Sequence variants of a minibinder against a Streptomyces ACT domain-containing protein

The target was an ACT domain-containing protein from Streptomyces.

Target sequence: MLQLEVVAMPLAVARVASILAHRQFDLITMDVAAPVDGLRRITIEVDTADEIKLQQLVKFLNRAPEVVTVS

Starting minibinder sequence: SDAEDAALVQETPFHLNRKEIRTIQAILAEVQAENGLGEGGDDDDDPIPEHVLHLFAKKFNRYVAKVIRRRAAEAQ

Folding the sequences together gives this model.
Amino acid sequence: MLQLEVVAMPLAVARVASILAHRQFDLITMDVAAPVDGLRRITIEVDTADEIKLQQLVKFLNRAPEVVTVS
Amino acid sequence: SDAEDAALVQETPFHLNRKEIRTIQAILAEVQAENGLGEGGDDDDDPIPEHVLHLFAKKFNRYVAKVIRRRAAEAQ
């Protein structure tokens, strides 16, 4: 399970979604919290045990300009 | 309208299940194909172009706003 905090900009959620969809990771759920103090928490459940693929996903998510943290 | 959809997505908490995520993946594939990019970004380091992102975001917001409204109606 991955948790992101993103800056609550109009394109932030769409950019994260595009990264996930473009790289064809097998997602189970995506939960997007309401903005709080200019940030949104995004929680993603991924259907893979492949640690290398998960590290690649974290790498791509961290590249997005709106992403503050990935854990 | 597109503006109303974007505002709803920006301000409202939501979740997406596997079927809804697959729909979003199909939306991205459609937008990429319409813009001549269907296979070009799969070599894993290339982000999608900003103009493709904006086109995707419009359709994404429309779909997610529909999901949000449907679930709000079901909760009544």
């Amino acid at each position: 399970m991955l948790q992101l905090e993103v800056v609550a900009m109009p394109l932030a959620v769409a950019r994260v979604a595009s990264i996930l969809a473009h790289r064809q990771f097998d997602l189970i759920t995506m939960d997007v919290a309401a903005p709080v103090d200019g940030l949104r928490r995004i929680t993603i459940e991924v259907d893979t045990a492949d640690e290398i693929k998960l590290q690649q996903l974290v790498k791509f998510l961290n590249r997005a300009p709106e992403v503050v943290t990935v854990s | 309208s597109d503006a109303e959809d974007a505002a709803l997505v920006q301000e409202t908490p939501f979740h997406l299940n596997r079927k809804e995520i697959r729909t979003i993946q199909a939306i991205l594939a459609e937008v990429q194909a319409e813009n001549g990019l269907g296979e070009g970004g799969d070599d894993d380091d290339d982000p999608i172009p900003e103009h493709v992102l904006h086109l995707f975001a419009k359709k994404f917001n429309r779909y997610v706003a529909k999901v949000i409204r449907r679930r709000a109606a079901e909760a009544q």

All structures and binding outcomes described here are computational estimates, and none was measured.

The first variant carried I21F, in binder helix 2, where Ile21 had rested against target Leu27 and Thr29. Binding to the target was predicted to improve. Phe21 kept the contact with target Leu27 and exchanged Thr29 for Leu20 and Ala21, suggesting that the larger ring better filled this hydrophobic patch. This variant became the parent.

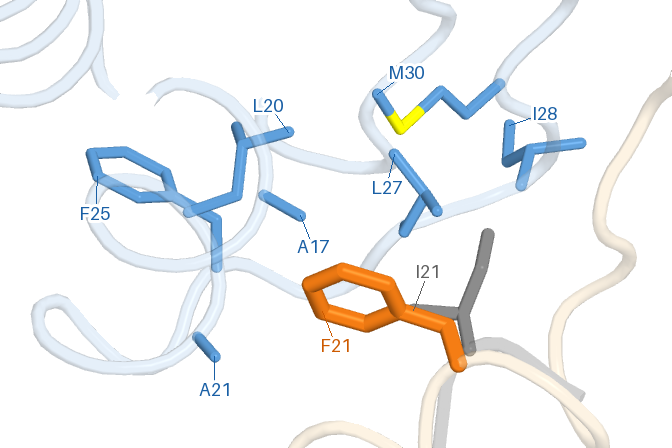
I21F near target Leu20, Ala21 and Leu27, with the old side chain in gray, the new one in orange and target residues in blue. Here and below, any dashes link polar atoms that lie close in one sampled model; the discussion ignores those that don't recur across predictions.

Q10N, in helix 1, was combined with the loop mutations D43K and D45H. Gln10 had hydrogen-bonded to target Ala8 and Arg40, Asp43 had grazed target Arg23, and Asp45 had formed a salt bridge with target Lys59. The computed effect on binding was neutral, and the parent was kept. Asn10 retained only its backbone bond to target Arg40, Lys43 brushed target His22, and His45 made no lasting contact, so the lost interactions appeared dispensable.

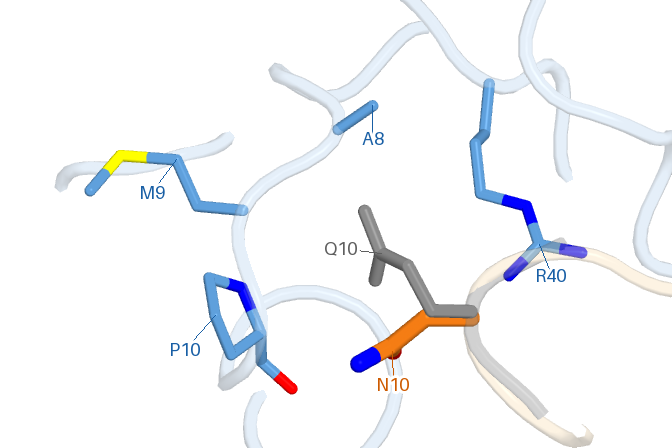
Q10N with target Ala8, Met9, Pro10 and Arg40.

V9W and T12S altered residues in helix 1 and the following loop whose backbones had both hydrogen-bonded to target Arg40. In terms of predicted binding, the variant was severely impaired. Both bonds survived, and Trp9 lay against target Pro10 and Val13, but binder Gln10 lost its bond to target Ala8. The bulky indole may have disturbed the local fit, although neither mutation was tested alone.

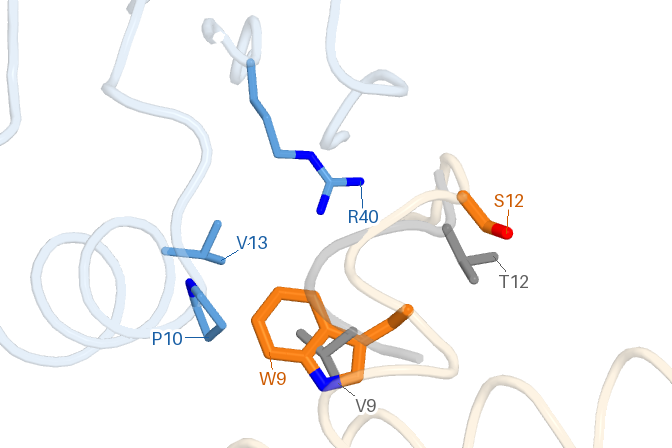
V9W and T12S with target Pro10, Val13 and Arg40.

Q10W was paired with two loop mutations, P13W and N17M. Gln10 had bonded to target Ala8 and Arg40, Pro13 had covered target Ala33 and Ala34, and Asn17 had skimmed target Ile28. The modelled grip on the target loosened greatly. Trp10 met target Pro10, Met17 met target Thr29, and Trp13 gave up the alanines for a hydrogen bond to target Asp31. Losing a compact, rigid proline just before the binder's strand was one possible cause.

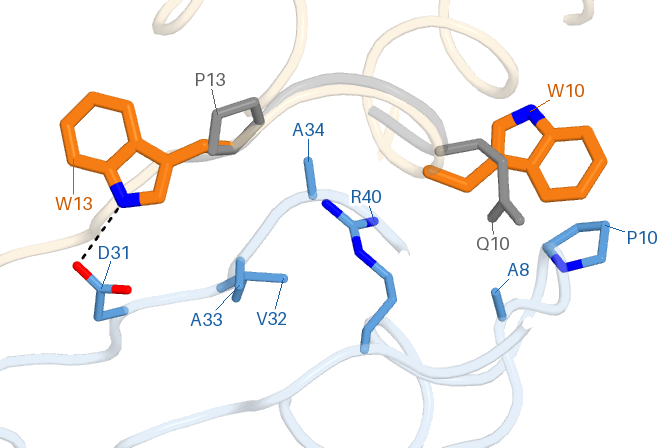
Q10W and P13W with target Pro10, Asp31, Ala33, Ala34 and Arg40.

The next variant combined V9R, Q25V and D45Y. Val9 had bonded through its backbone to target Arg40, Gln25 in helix 2 had touched target Ala21, and Asp45 had paired with target Lys59. The prediction was that binding deteriorated. Val25 still touched target Ala21, and Tyr45 lay on target Phe60 and Arg63. Arg9 reached target Pro10 and Val13 but brought its positive charge near target Arg40, and this repulsion may have outweighed the added contacts.

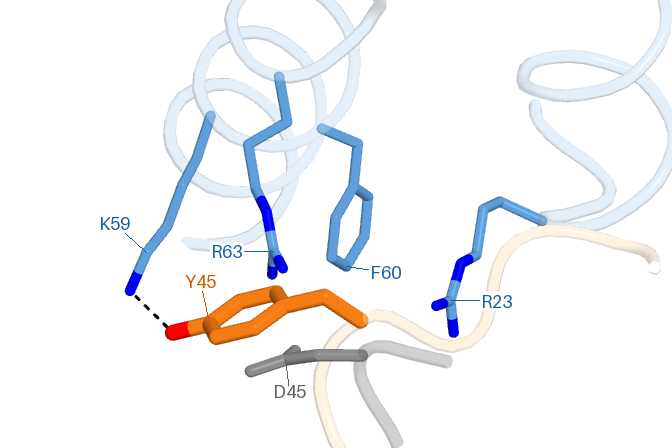
D45Y with target Arg23, Lys59, Phe60 and Arg63.

Q25Y and L28N, in helix 2, were joined by H54F in helix 3. Gln25 had contacted target Ala21, Leu28 had spanned target Ser18, Ala21 and His22, and His54 had leaned on target Leu11. For this variant, binding was expected to weaken. Tyr25 added hydrogen bonds to the target backbone at Phe25 and Leu27, but Asn28 reached only target Ala21, and Phe54 had no stable partner. Reduced packing against the target helix plausibly accounted for the decline.

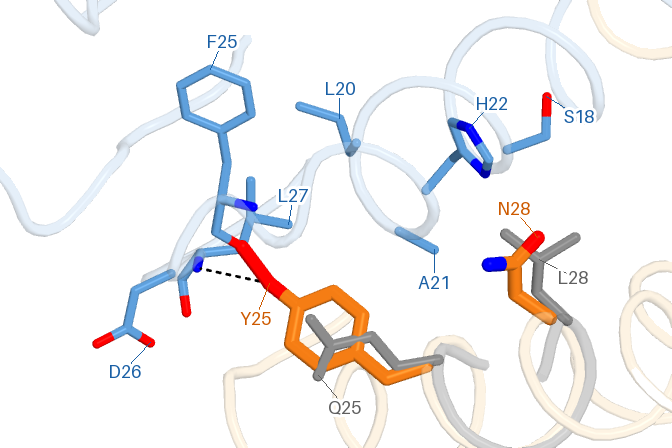
Q25Y and L28N with target Ser18, Ala21, His22, Phe25 and Leu27.

Q32L, in helix 2, and D46E, in the long loop, changed residues that had only grazed target His22 and Arg23, respectively. The computed effect was favorable for binding, and the variant became the parent. Leu32 remained at the fringe of target His22, and Glu46 at the fringe of target His22 and Arg23, so the contacts did not explain the gain.

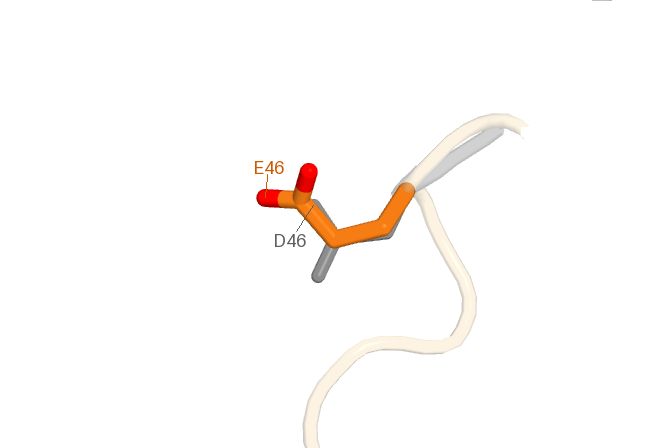
D46E, with no target residue near enough to be drawn.

F21S replaced the ring that had nestled among target Leu20, Ala21 and Leu27. Predicted binding was impaired. Ser21 retained only target Leu27, and a new hydrogen bond from binder His15 to target Asp31 did not compensate. Together with I21F, this single mutation indicated that the patch suited a large hydrophobic side chain.

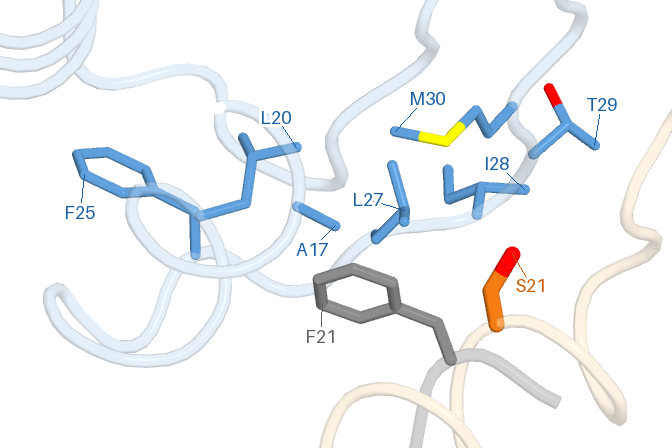
F21S with target Ala17, Leu20, Phe25 and Leu27.

H54K replaced the helix 3 histidine that lay against target Leu11. The modelled grip neither tightened nor loosened appreciably, and the parent was retained. Lys54 preserved the contact, presumably because the aliphatic part of its side chain could stand in for the ring.

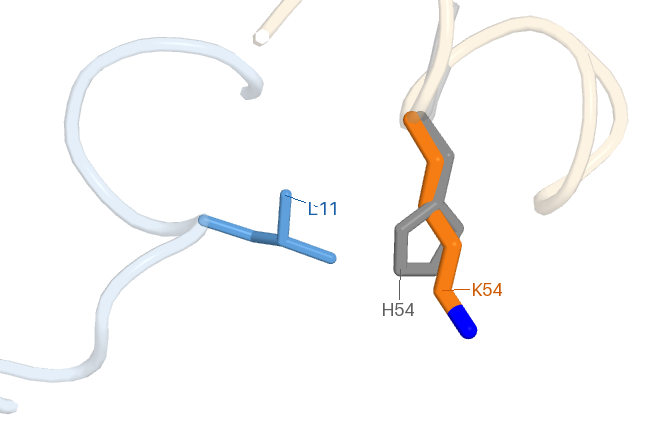
H54K with target Leu11.

R18K, E39S and E50R were introduced together. Arg18 in helix 2 had formed salt bridges with target Asp26 and Asp47, Glu39 in the long loop had brushed target His22, and Glu50 in helix 3 had paired with target Arg15. Overall, predicted binding deteriorated. Lys18 bridged only to target Asp47, Ser39 lost contact, and Arg50 faced the like charge of target Arg15. Either this repulsion or the loss of the broad guanidinium group at binder position 18 could have contributed.

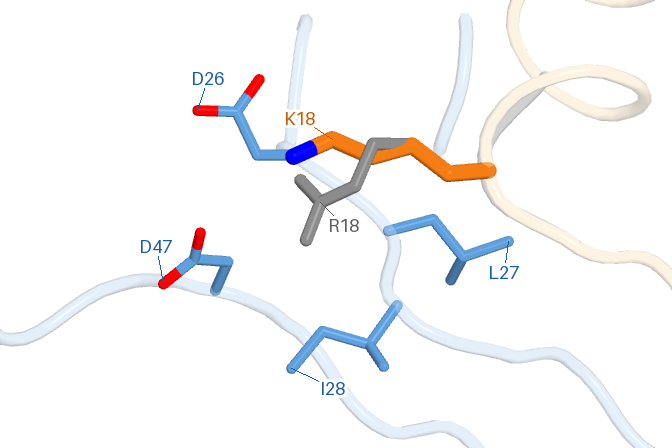
R18K with target Asp26, Leu27, Ile28 and Asp47.

T12Q was combined with L28S. Thr12 had made a backbone bond to target Arg40, and Leu28 had covered target Ser18, Ala21 and His22. Binding to the target was predicted to worsen. Gln12 kept the backbone bond, whereas Ser28 scarcely reached target Ala21 and His22, and binder Ile48 lost its packing against target Ser18 and His22. As with L28N, a small polar residue probably left this helix face poorly covered.

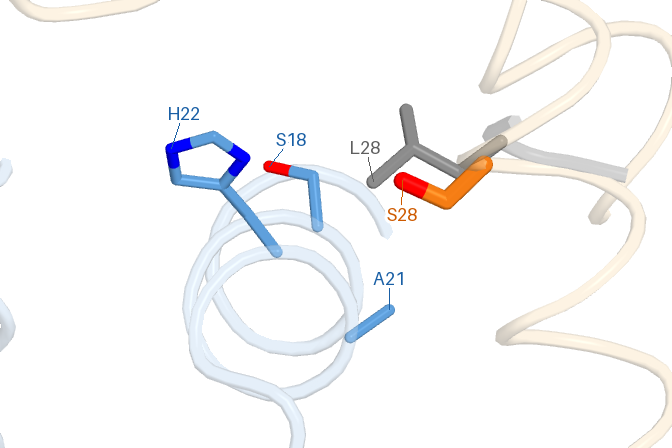
L28S with target Ser18, Ala21 and His22.

Q10E was accompanied by E39L and G40A in the long loop. Gln10 had bonded to target Ala8 and Arg40, Glu39 had lightly touched target His22, and Gly40 had made no consistent contact. The computed effect on binding was favorable, and this variant became the parent. Glu10 traded target Ala8 for packing against Pro10, and Leu39 settled on target His22 and Gln24. Ala40 contacted target His22 and Arg23, while its backbone hydrogen-bonded to target His22 and Gln24. Binder Asp45 also gained a salt bridge with target Arg63. Closer seating of the loop was a likely explanation, although the mutations were not separated.

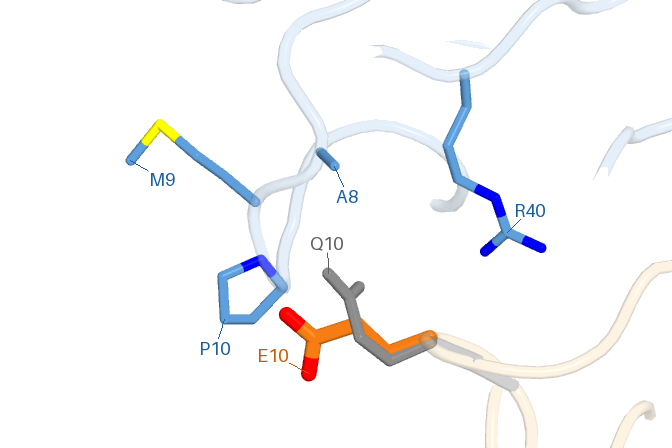
Q10E with target Ala8, Met9, Pro10 and Arg40.

L16W, in the binder's strand, was combined with H54Y and F56M in helix 3. Leu16 had packed against target Met30 and made backbone bonds to target Thr29 and Met30, His54 had touched target Leu11, and Phe56 had covered target Ala14 and Ser18. Predicted binding was greatly impaired. Trp16 held target Met30 but lost Thr29, Tyr54 left target Leu11, and Met56 kept only target Ser18. Binder Phe21 and Leu28 also lost some packing, suggesting a disturbance across the hydrophobic center of the interface.

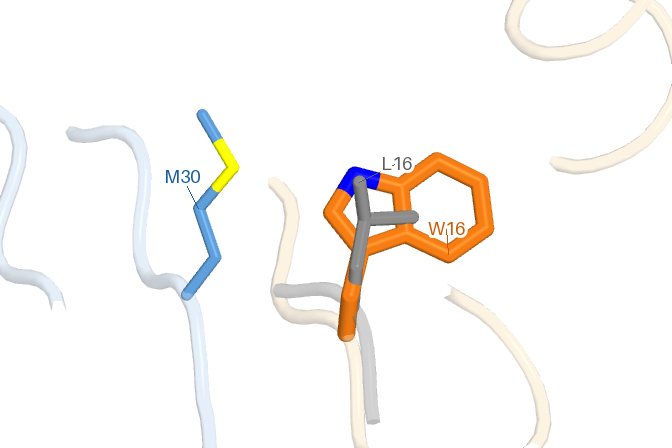
L16W with target Met30.

I48N and H54V changed a loop residue that had rested on target His22 and the histidine beside target Leu11. The modelled hold on the target loosened sharply. Asn48 only grazed target His22, Val54 made no stable contact, and binder Ala40 lost its backbone bond to target His22. Ile48 may have helped to seat the loop, but its role could not be separated from that of His54.

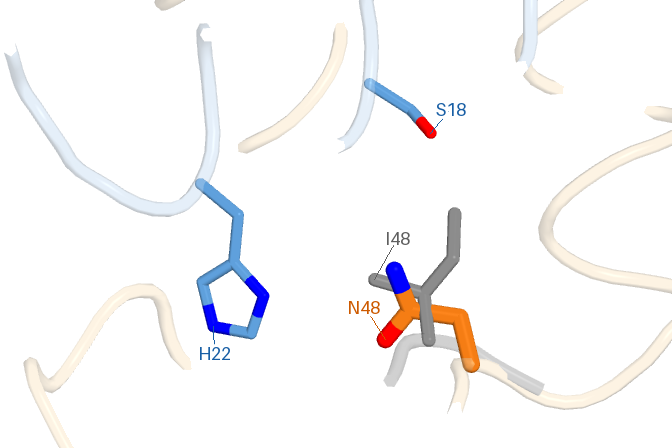
I48N with target Ser18 and His22.

D45N and E50L neutralized Asp45, which had formed salt bridges with target Lys59 and Arg63, and Glu50, which had paired with target Arg15. On balance, predicted binding held steady, and the parent was kept. Asn45 lay against target Phe60 and retained a backbone bond to target Arg63, while Leu50 just reached target Arg15. These ion pairs apparently added little, as is common for charges exposed to water.

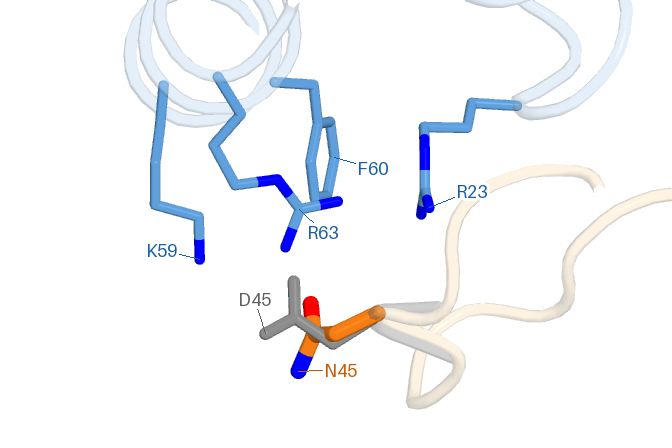
D45N with target Arg23, Lys59, Phe60 and Arg63.

Q25K replaced a glutamine that had touched target Ala21 and hydrogen-bonded to its backbone. Binding was expected to remain about the same, and the mutation was not adopted. Lys25 lay along target Ala21 and Gln24 without that bond, and binder Arg18 and Arg22 lost their salt bridges with target Asp26. Those interactions were perhaps minor, or were offset by the new packing.

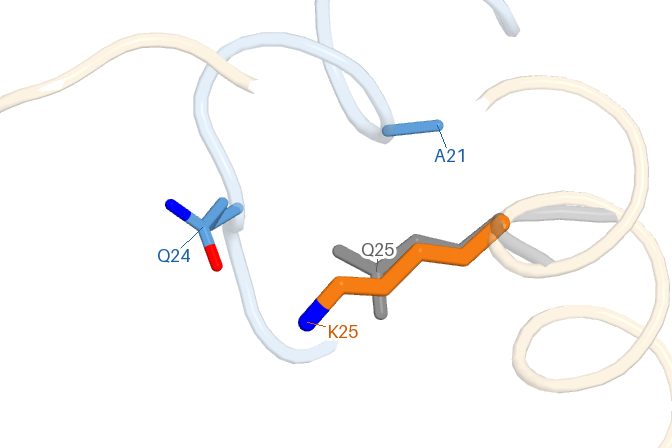
Q25K with target Ala21 and Gln24.

The best design carried Q10E, I21F, Q32L, E39L, G40A and D46E. It was predicted to bind far better than the starting design, and its interface was modelled with confidence.

Final sequence: SDAEDAALVEETPFHLNRKEFRTIQAILAEVLAENGLGLAGDDDDEPIPEHVLHLFAKKFNRYVAKVIRRRAAEAQ

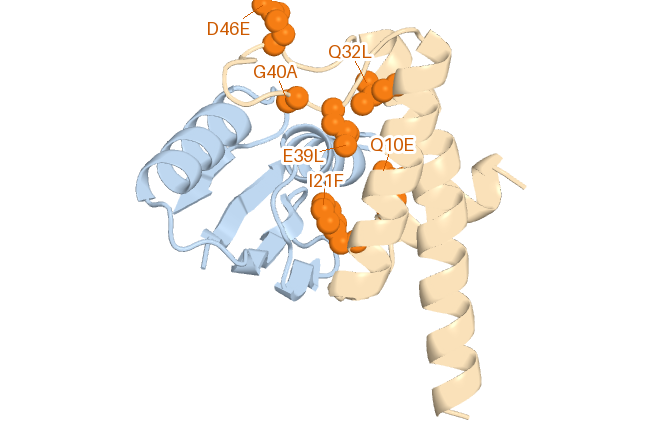
The final complex, with the target in pale blue, the binder in pale orange and side chains that differ from the start as orange spheres.

The predictions favored a binder that covered the target helix from Leu11 to Arg23 with mostly hydrophobic side chains, while binder Phe14 and Leu16 paired as a strand with target Val32 and Met30. The clearest preference was for a large hydrophobic residue at binder position 21, where phenylalanine surpassed isoleucine and serine. Combined mutations gave less direct support for keeping binder Pro13, Leu16, Leu28, Ile48 and Phe56, for Arg18 facing target Asp26 and Asp47, and for Leu39 and the small Ala40 against target His22 to Gln24. Binder position 54 accepted histidine or lysine, both of which reached target Leu11. Lysine was also tolerated at binder position 25, and the acidic charges at 45 and 50 appeared optional. Changes to avoid in the binder, as inferred from variants with several mutations, included small polar residues at 28 or 48, tryptophan at 9, 13 or 16, residues at 54 that lost target Leu11, and arginine at 9 or 50, close to target Arg40 or Arg15.